A methionine, set in a loop between two prolines, was the landmark of this site on lipoprotein LpqH from Mycobacterium tuberculosis. The binder was an antibody Fv, with heavy (HC) and light (LC) chains numbered sequentially. Nothing was measured here: every structure and outcome came from a structure prediction model.

Target: MDSGPKVVIDGKDQNVTGSVVCTTAAGNVNIAIGGAATGIAAVLTDGNPPEVKSVGLGNVNGVTLGYTSGTGQGNASATKDGSHYKITGTATGVDMANPMSPVNKSFEIEVTCSTKLAAALEHHHHHH

Starting design: VH: QVQLVQSGAEVRKPGASVTVSCKTSGYTFTHYDLVWVRQAPGQGLEWMGVIMLFMDLTYFAQKFKGRVTLTRDTSTSTVFMELSSLRSDDTAIYYCARLVWLIFGDGSASYLDFWGQGTLVTVSS VL: DIVMTQSPLSLPVTPGEAASISCRSSQSLLLSDGNSALDWYLQKPGQSPQLLIYLASKRFTGVPHRFSGSGSGTEFTLKISRVEAEDVGVYYCMQSRNDHTFGQGTKVEIK

Computed backbone of the complex, before any changes:
């Protein structure tokens, strides 16, 4: 099924399958991809364009990769089209066997939030 | 301006523990990591480990694993180094230093741009 | 661990004379961008170490231009074009490709 989430790291498709869960809380959109075992998640502001607060990419070939805004490491940006999100940037990773040589990896995430979540987000905006 | 100010000299007996503090100022505490380096009398420099403040982790040279603990107090912008089970060959000047990363796709380089004044720890019976 | 070997270990100089210090690593310090993960530090008598050069050749802010670094991979050189009295002390190279390791130090002193 090729309608699922897309996660690309250093140009390599990670072939992630499984559910996409999007929730809204405290002015943020929280996106979880492929369940807790993948460790793949993003936190965005709920504006347009969204601002990226954090991205977790899980463990990739022994390297735990992530981005957190305000740390001076990496970068990220996001676009939103309806319930469709695209997040791109550079994540920083640490291999716990050799933490003194962190790495940067490019990444791209494309996801579509569920119809129920998308409808809830659209309904909220229309009431204002 | 960036400053790292360490606590004063310590004297200990073998088998004791010691804690050295490193108070930082002039920059955002969690944006840079800190390393600890020691220098025995008349000897060269020896890296002990790192506290990664933005990653919230610690990592030590194998020689010191199990004897060194690095902790932080973010409210005072201070890092603490505790060395336990002291031996006479732990007599040294202990330095904290600010670490700057240069991170690439295949790894990184780093440099130590600001150093504390050093803390003499003397271990004698 | 990556072993760093400095030579000479002692370097007496006359003020105004050039000085050259070499540093060799047991493994390549090269990164994919062509830089090498090699620093130079000076420890003046009674002081903490201070950064002079990073990435083998880049002078840190405020370091006089008489200090220059060169080399790549496994062999590196620090040069002082005209040694001044305040340049006395022990010079260390350090690799940062992984766990930090320092060279043994080169003591520069006025003869």
């Amino acid at each position: 099924m090729d309608s699922g989430p897309k996660v690309v790291i250093d140009g390599k498709d990670q072939n992630v399958t499984g559910s996409v869960v999007c929730t809204t809380a405290a002015g943020n959109v929280n996106i979880a991809i492929g369940g807790a075992a993948t460790g793949i998640a993003a936190v965005l502001t709920d504006g347009n364009p969204p601002e990226v607060k954090s991205v977790g990419l899980g463990n990739v070939n022994g390297v735990t990769l992530g981005y957190t805004s305000g740390t001076g490491q990496g970068n990220a940006s996001a676009t939103k089209d309806g319930s469709h999100y695209k997040i791109t940037g550079t994540a920083t990773g640490v291999d716990m066997a050799n933490p003194m040589s962190p790495v940067n990896k490019s990444f791209e995430i494309e996801v579509t939030c569920s119809t129920k979540l998308a409808a809830a987000l659209e309904h909220h905006h229309h009431h204002h | 301006q960036v400053q790292l100010v360490q606590s004063g000299a310590e004297v200990r007996k073998p088998g004791a523990s010691v804690t050295v503090s490193c108070k930082t100022s002039g920059y955002t505490f969690t944006h840079y990591d800190l390393v600890w380096v020691r220098q025995a009398p008349g000897q060269g420099l020896e890296w002990m480990g790192v506290i990664m403040l933005f990653m919230d982790l610690t990592y030590f040279a194998q020689k010191f694993k199990g004897r060194v603990t690095l902790t932080r107090d973010t409210s005072t912008s201070t890092v603490f180094m505790e060395l336990s089970s002291l031996r006479s060959d732990d007599t040294a000047i202990y330095y904290c230093a600010r670490l700057v990363w240069l991170i690439f796709g295949d790894g990184s380089a780093s440099y130590l741009d600001f150093w504390g004044q050093g803390t003499l720890v003397t271990v004698s019976s | 661990d990556i072993v760093m070997t400095q030579s000479p270990l002692s370097l007496p100089v006359t003020p105004g004379e050039a000085a050259s210090i070499s540093c060799r690593s047991s493994q390549s310090l090269l990164l994919s961008d062509g830089n090498s993960a090699l620093d130079w530090y000076l420890q003046k008598p009674g002081q903490s170490p201070q950064l002079l050069i990073y990435l083998a050749s880049k002078r840190f802010t405020g370091v006089p231009h008489r200090f220059s670094g060169s080399g790549s991979g496994t062999e590196f050189t620090l040069k002082i074009s005209r040694v001044e009295a305040e340049d006395v002390g022990v010079y260390y190279c350090m690799q940062s490709r992984n766990d930090h390791t320092f060279g043994q130090g080169t003591k520069v002193e006025i003869k």

Residues marked HC or LC belong to the binder, and unmarked ones to the target. All changes were made in the binder.

## Candidate 1: HC Trp101

HC W101V replaced a CDR-H3 tryptophan that lay against the landmark, Met100, and nearby Pro102. Computed binding fell steeply. The model could no longer place the antibody reliably, probably because a short valine could not cover the loop as the broad indole had.

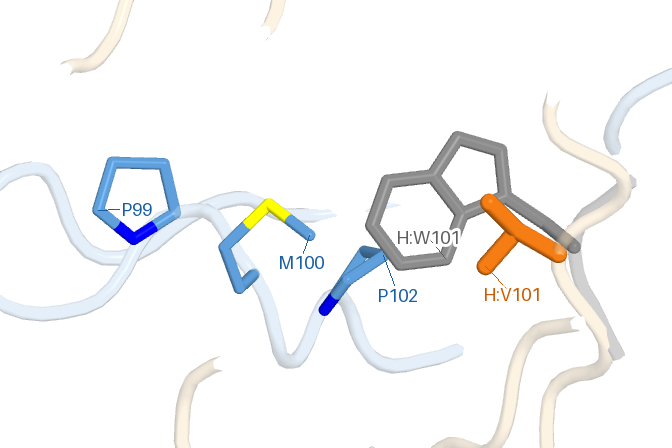
HC W101V, overlaid on the earlier pose beside Pro99, Met100 and Pro102, with the old side chain gray, the new one orange and target residues blue. Each close-up shows one of several predicted models, with close polar atoms joined by dashes; the text counts only contacts that most of the models share.

## Candidate 2: HC Ile103

HC Ile103 touched Pro102, Val103 and Asn104, and its backbone hydrogen-bonded to Asn104. With HC I103R, computed binding went far down. No dependable pose emerged. A long, charged arginine was presumably a poor match for a spot filled by a compact hydrophobic group.

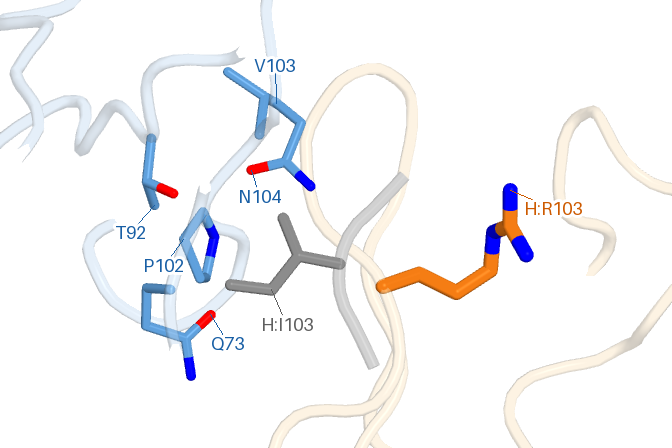
HC I103R, overlaid on the earlier pose near Pro102, Val103 and Asn104.

## Candidate 3: HC Met52

HC M52F put a ring in place of a CDR-H2 methionine that rested on Pro99. Computed binding went up, making this the best design so far. The phenylalanine kept Pro99 and also reached Val94. Aromatic faces pack well against proline, and bridging two nonpolar residues may explain the gain, although neighboring contacts shifted too.

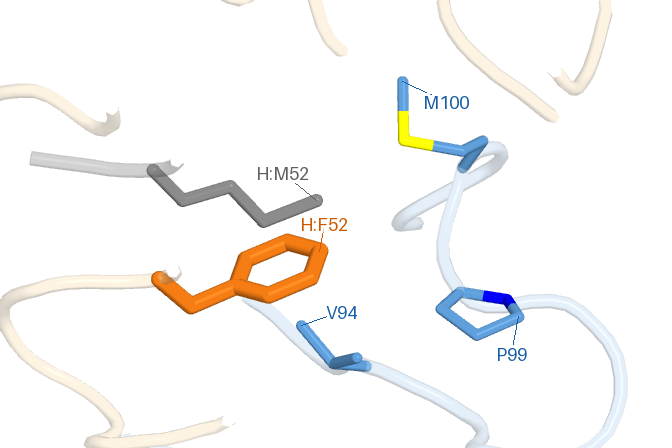
HC M52F with Val94, Pro99 and Met100.

## Candidate 4: LC Asp99

LC D99K reversed the charge of a CDR-L3 residue that only grazed Met100. Computed binding declined, and the aspartate stayed. The lysine was just as peripheral, while HC Phe52 lost touch with Val94. The effect may have been indirect, since the local contacts did not explain it.

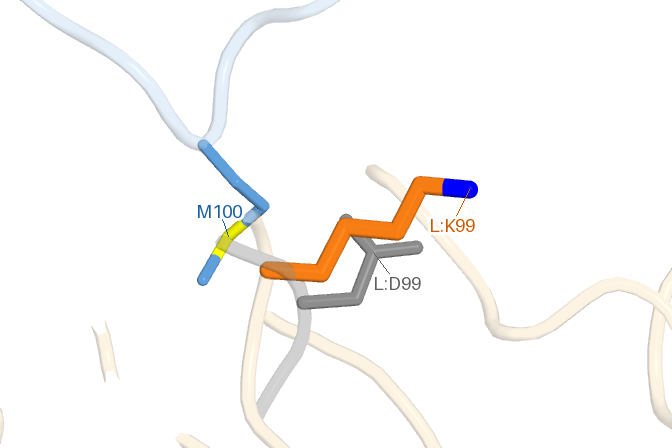
LC D99K beside Met100.

## Candidate 5: HC Leu57

HC L57N made a polar residue of a leucine lying on Val94 and Met96. Computed binding held roughly level, and the change was not kept. The asparagine found no lasting contact, and HC Phe52 and HC Met55 both lost Val94. That these losses cost so little suggested some slack at this part of the interface.

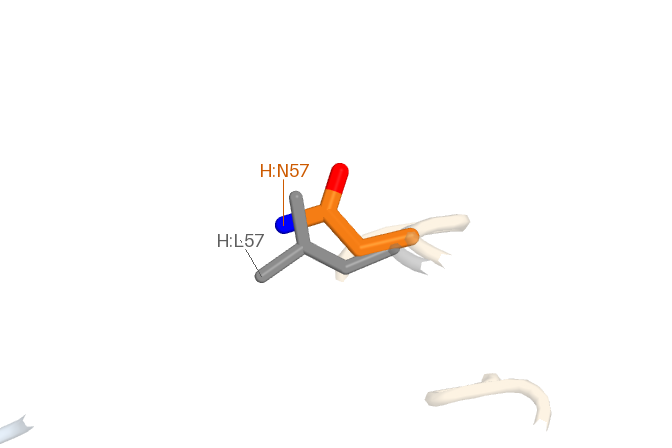
HC L57N, with the old binder overlaid on the new pose and no target residue near enough to draw.

## Candidate 6: HC Met55

HC Met55 met the target's strands at Thr64 and Val94. HC M55F raised computed binding and joined HC M52F in the best design so far. The ring retained both partners and extended over Leu65 and Gly66, while HC Leu57 picked up Thr64. A flexible methionine had given way to a stiffer hydrophobic group, which plausibly sat better on the strands. The gain came despite HC Ile103 losing its backbone hydrogen bond to Asn104.

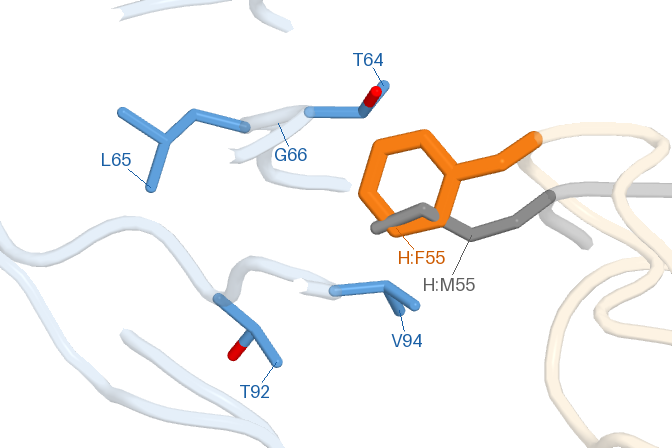
HC M55F with Thr64, Leu65, Gly66 and Val94.

## Candidate 7: HC Ser108

HC S108I enlarged a CDR-H3 serine that touched Pro102 and hydrogen-bonded to the backbone of Met100. Computed binding dropped sharply. The isoleucine contacted Ser101 and Pro102 but had no hydroxyl for that bond, and contacts with Gly70, Thr68 and Met100 disappeared elsewhere. Extra bulk so close to the loop may have unsettled the fit.

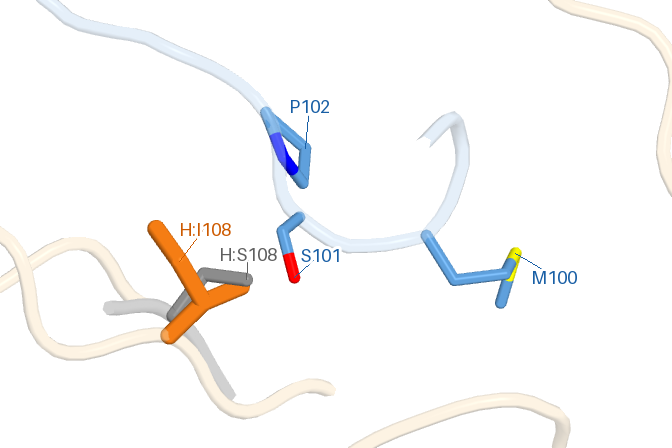
HC S108I against Met100, Ser101 and Pro102.

## Candidate 8: HC Tyr59

HC Y59Q removed a CDR-H2 ring that packed against Pro99 and Met100. A large fall in computed binding followed. The pose became too uncertain to read contacts from, but glutamine, being polar and flexible, likely could not stand in for a flat aromatic surface.

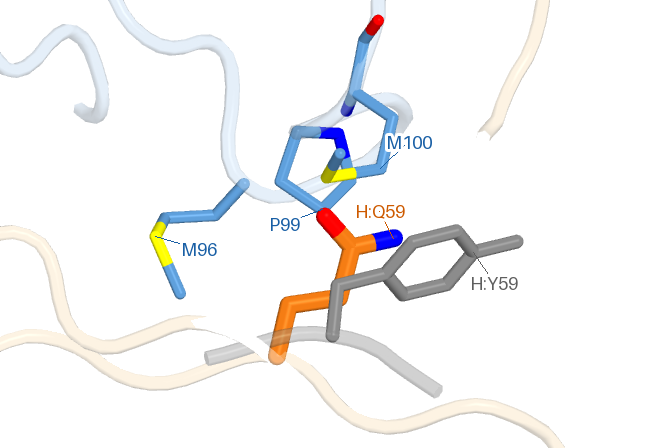
HC Y59Q near Met96, Pro99 and Met100.

## Candidate 9: HC Phe55

HC F55L exchanged the ring spanning Thr64, Leu65, Gly66 and Val94 for a branched aliphatic group. Computed binding barely moved, so phenylalanine remained. Leucine touched only Thr64 and Val94, as methionine had, while HC Phe54 gained Tyr67. The ring's wider reach was therefore not essential. Perhaps what mattered was a hydrophobic group less flexible than methionine.

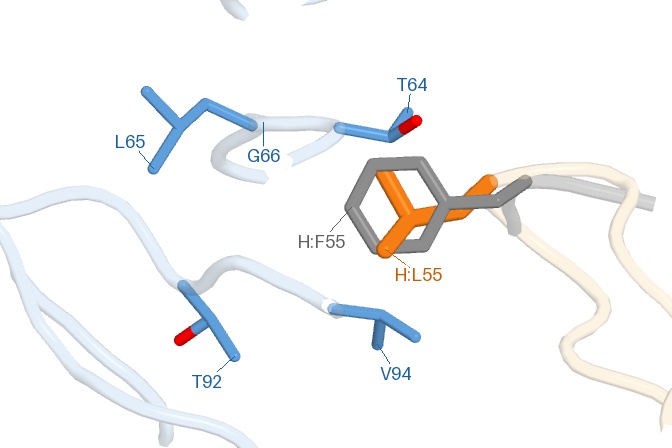
HC F55L with Thr64, Leu65, Gly66 and Val94.

## Candidate 10: HC Ser108

HC S108K placed a long, charged side chain where serine had touched Pro102 and bonded to the Met100 backbone. Computed binding went down by a wide margin. Lysine contacted Ser101 and Pro102 and even hydrogen-bonded to Ser101, but the bond to Met100 was gone and HC Ile103 lost Val103. With a hydrophobic and a charged replacement faring alike, serine's small size seemed the likeliest requirement, possibly helped by its hydroxyl.

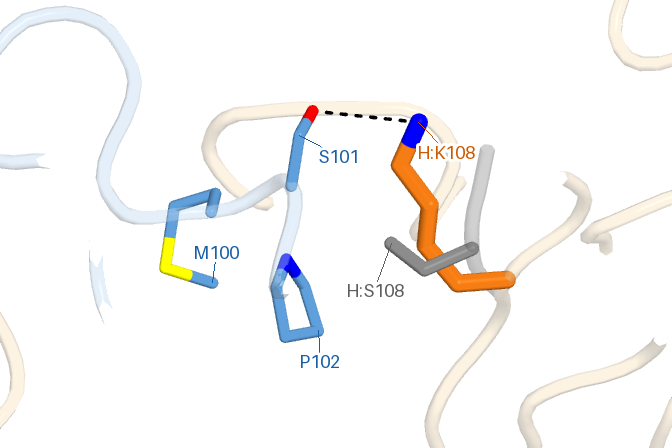
HC S108K against Met100, Ser101 and Pro102.

## Candidate 11: HC Leu57 and HC Tyr59

HC L57P and HC Y59V came together. The leucine had touched Thr64, Val94 and Met96, and the tyrosine Pro99 and Met100. The pair sent computed binding far down and left no trustworthy pose. Losing the ring could have sufficed, given Candidate 8, but proline might also have distorted the CDR-H2 backbone, and the two effects could not be separated.

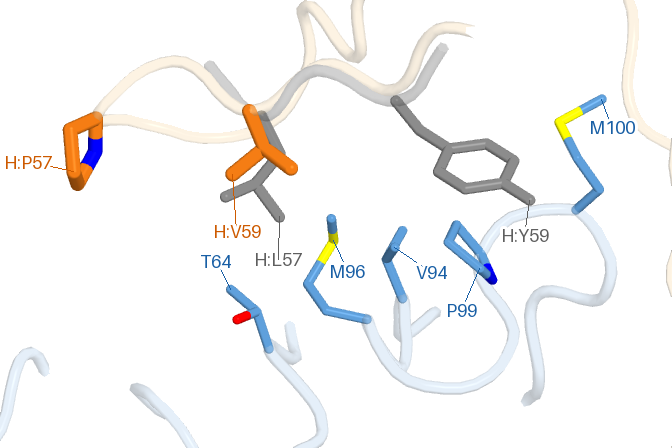
HC L57P and HC Y59V, overlaid on the earlier pose near Thr64, Val94, Met96, Pro99 and Met100.

## Candidate 12: HC Thr58 and HC Tyr59

HC T58I altered a threonine that only brushed Met96, while HC Y59I replaced the tyrosine on Pro99 and Met100. Computed binding was much lower, and the model settled on no clear arrangement. Neither change was tested alone. Still, every candidate lacking this tyrosine had fallen steeply, which suggested that an aliphatic group could not replace its ring.

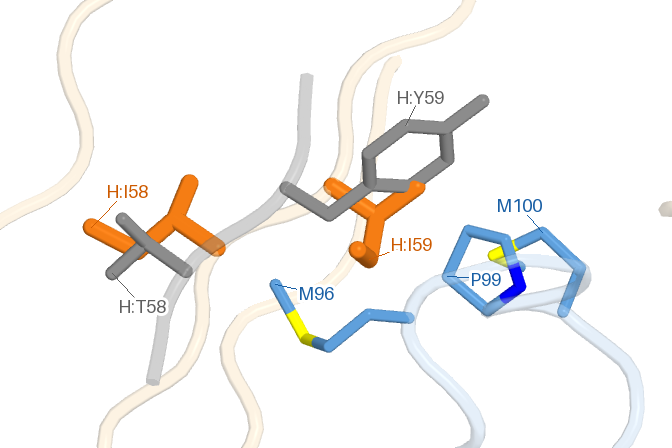
HC T58I and HC Y59I near Met96, Pro99 and Met100.

## Candidate 13: HC Phe54 and LC Arg97

HC F54R replaced a ring lying on Gly66 and Thr68, and LC R97L replaced an arginine that by then scarcely reached Met100 and Ser101. Computed binding rose, and both changes entered the best design so far. HC Arg54 hydrogen-bonded to the backbone of Gly66, whereas LC Leu97 remained marginal. Arginine is a good donor to exposed carbonyls, and glycine leaves its backbone accessible. That offered a plausible reason, but neither change could be credited alone.

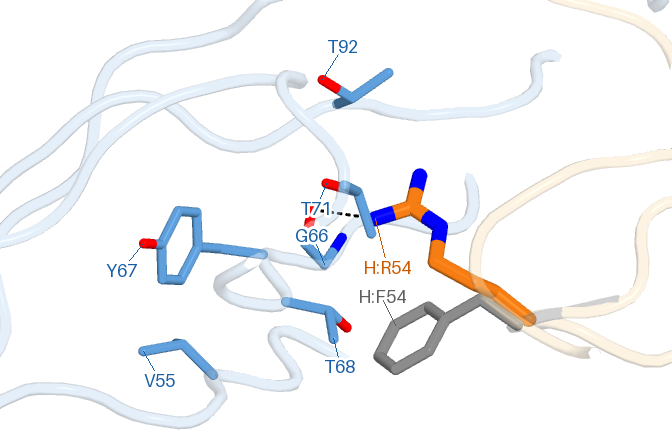
HC F54R with Gly66, Tyr67 and Thr68.

## Candidate 14: HC Leu57 and HC Leu102

HC L57I altered a leucine now touching only Val94, and HC L102K added charge at a CDR-H3 position with no consistent target contact. Computed binding stayed about where it was, and neither change was retained. The isoleucine reached Thr64, Val94 and Met96, while the lysine found no stable partner. Unless the changes offset each other, added packing at HC position 57 mattered as little as its removal had.

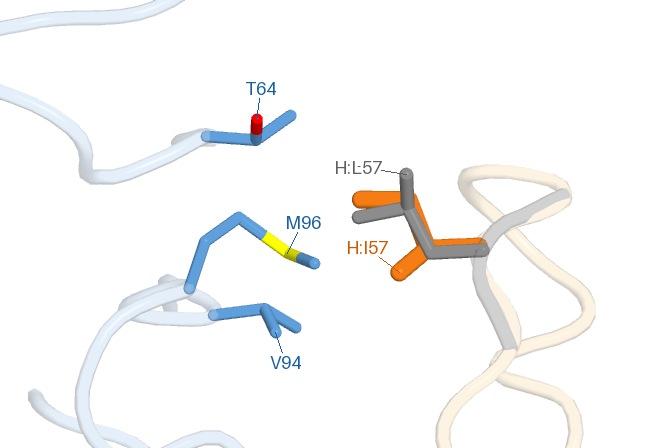
HC L57I with Thr64, Val94 and Met96.

## The resulting design

Candidate 13 was the best overall, carrying HC M52F, HC F54R, HC M55F and LC R97L. Its computed binding was far above that of the starting design, and its interface was predicted with confidence.

Final design: VH: QVQLVQSGAEVRKPGASVTVSCKTSGYTFTHYDLVWVRQAPGQGLEWMGVIFLRFDLTYFAQKFKGRVTLTRDTSTSTVFMELSSLRSDDTAIYYCARLVWLIFGDGSASYLDFWGQGTLVTVSS VL: DIVMTQSPLSLPVTPGEAASISCRSSQSLLLSDGNSALDWYLQKPGQSPQLLIYLASKRFTGVPHRFSGSGSGTEFTLKISRVEAEDVGVYYCMQSLNDHTFGQGTKVEIK

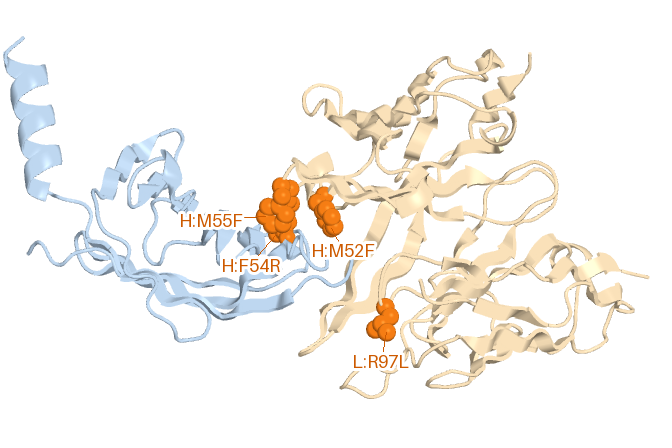
The final complex, with the target pale blue, the binder pale orange and side chains that differ from the start as orange spheres.

## What the predictions favored

Above all, the predictions favored enclosing the Pro99–Met100–Pro102 loop in aromatic and nonpolar side chains. HC Trp101 and HC Tyr59 supplied broad rings, while HC Trp47, HC Val50 and LC His100, none of them varied, also lined Met100. Close to the loop, HC position 103 suited a compact hydrophobic residue and HC position 108 a small serine.

Toward the strands, the model preferred phenylalanine at HC position 52, bridging Pro99 and Val94, and phenylalanine or leucine at HC position 55, over Thr64 and Val94. Arginine at HC position 54, bonded to the Gly66 backbone, was favored in combination with LC Leu97. HC position 57 accepted leucine, isoleucine or asparagine.

The changes to avoid, on these predictions, were stripping the rings from HC Trp101 or HC Tyr59, enlarging HC Ser108, and introducing arginine at HC position 103 or lysine at LC position 99.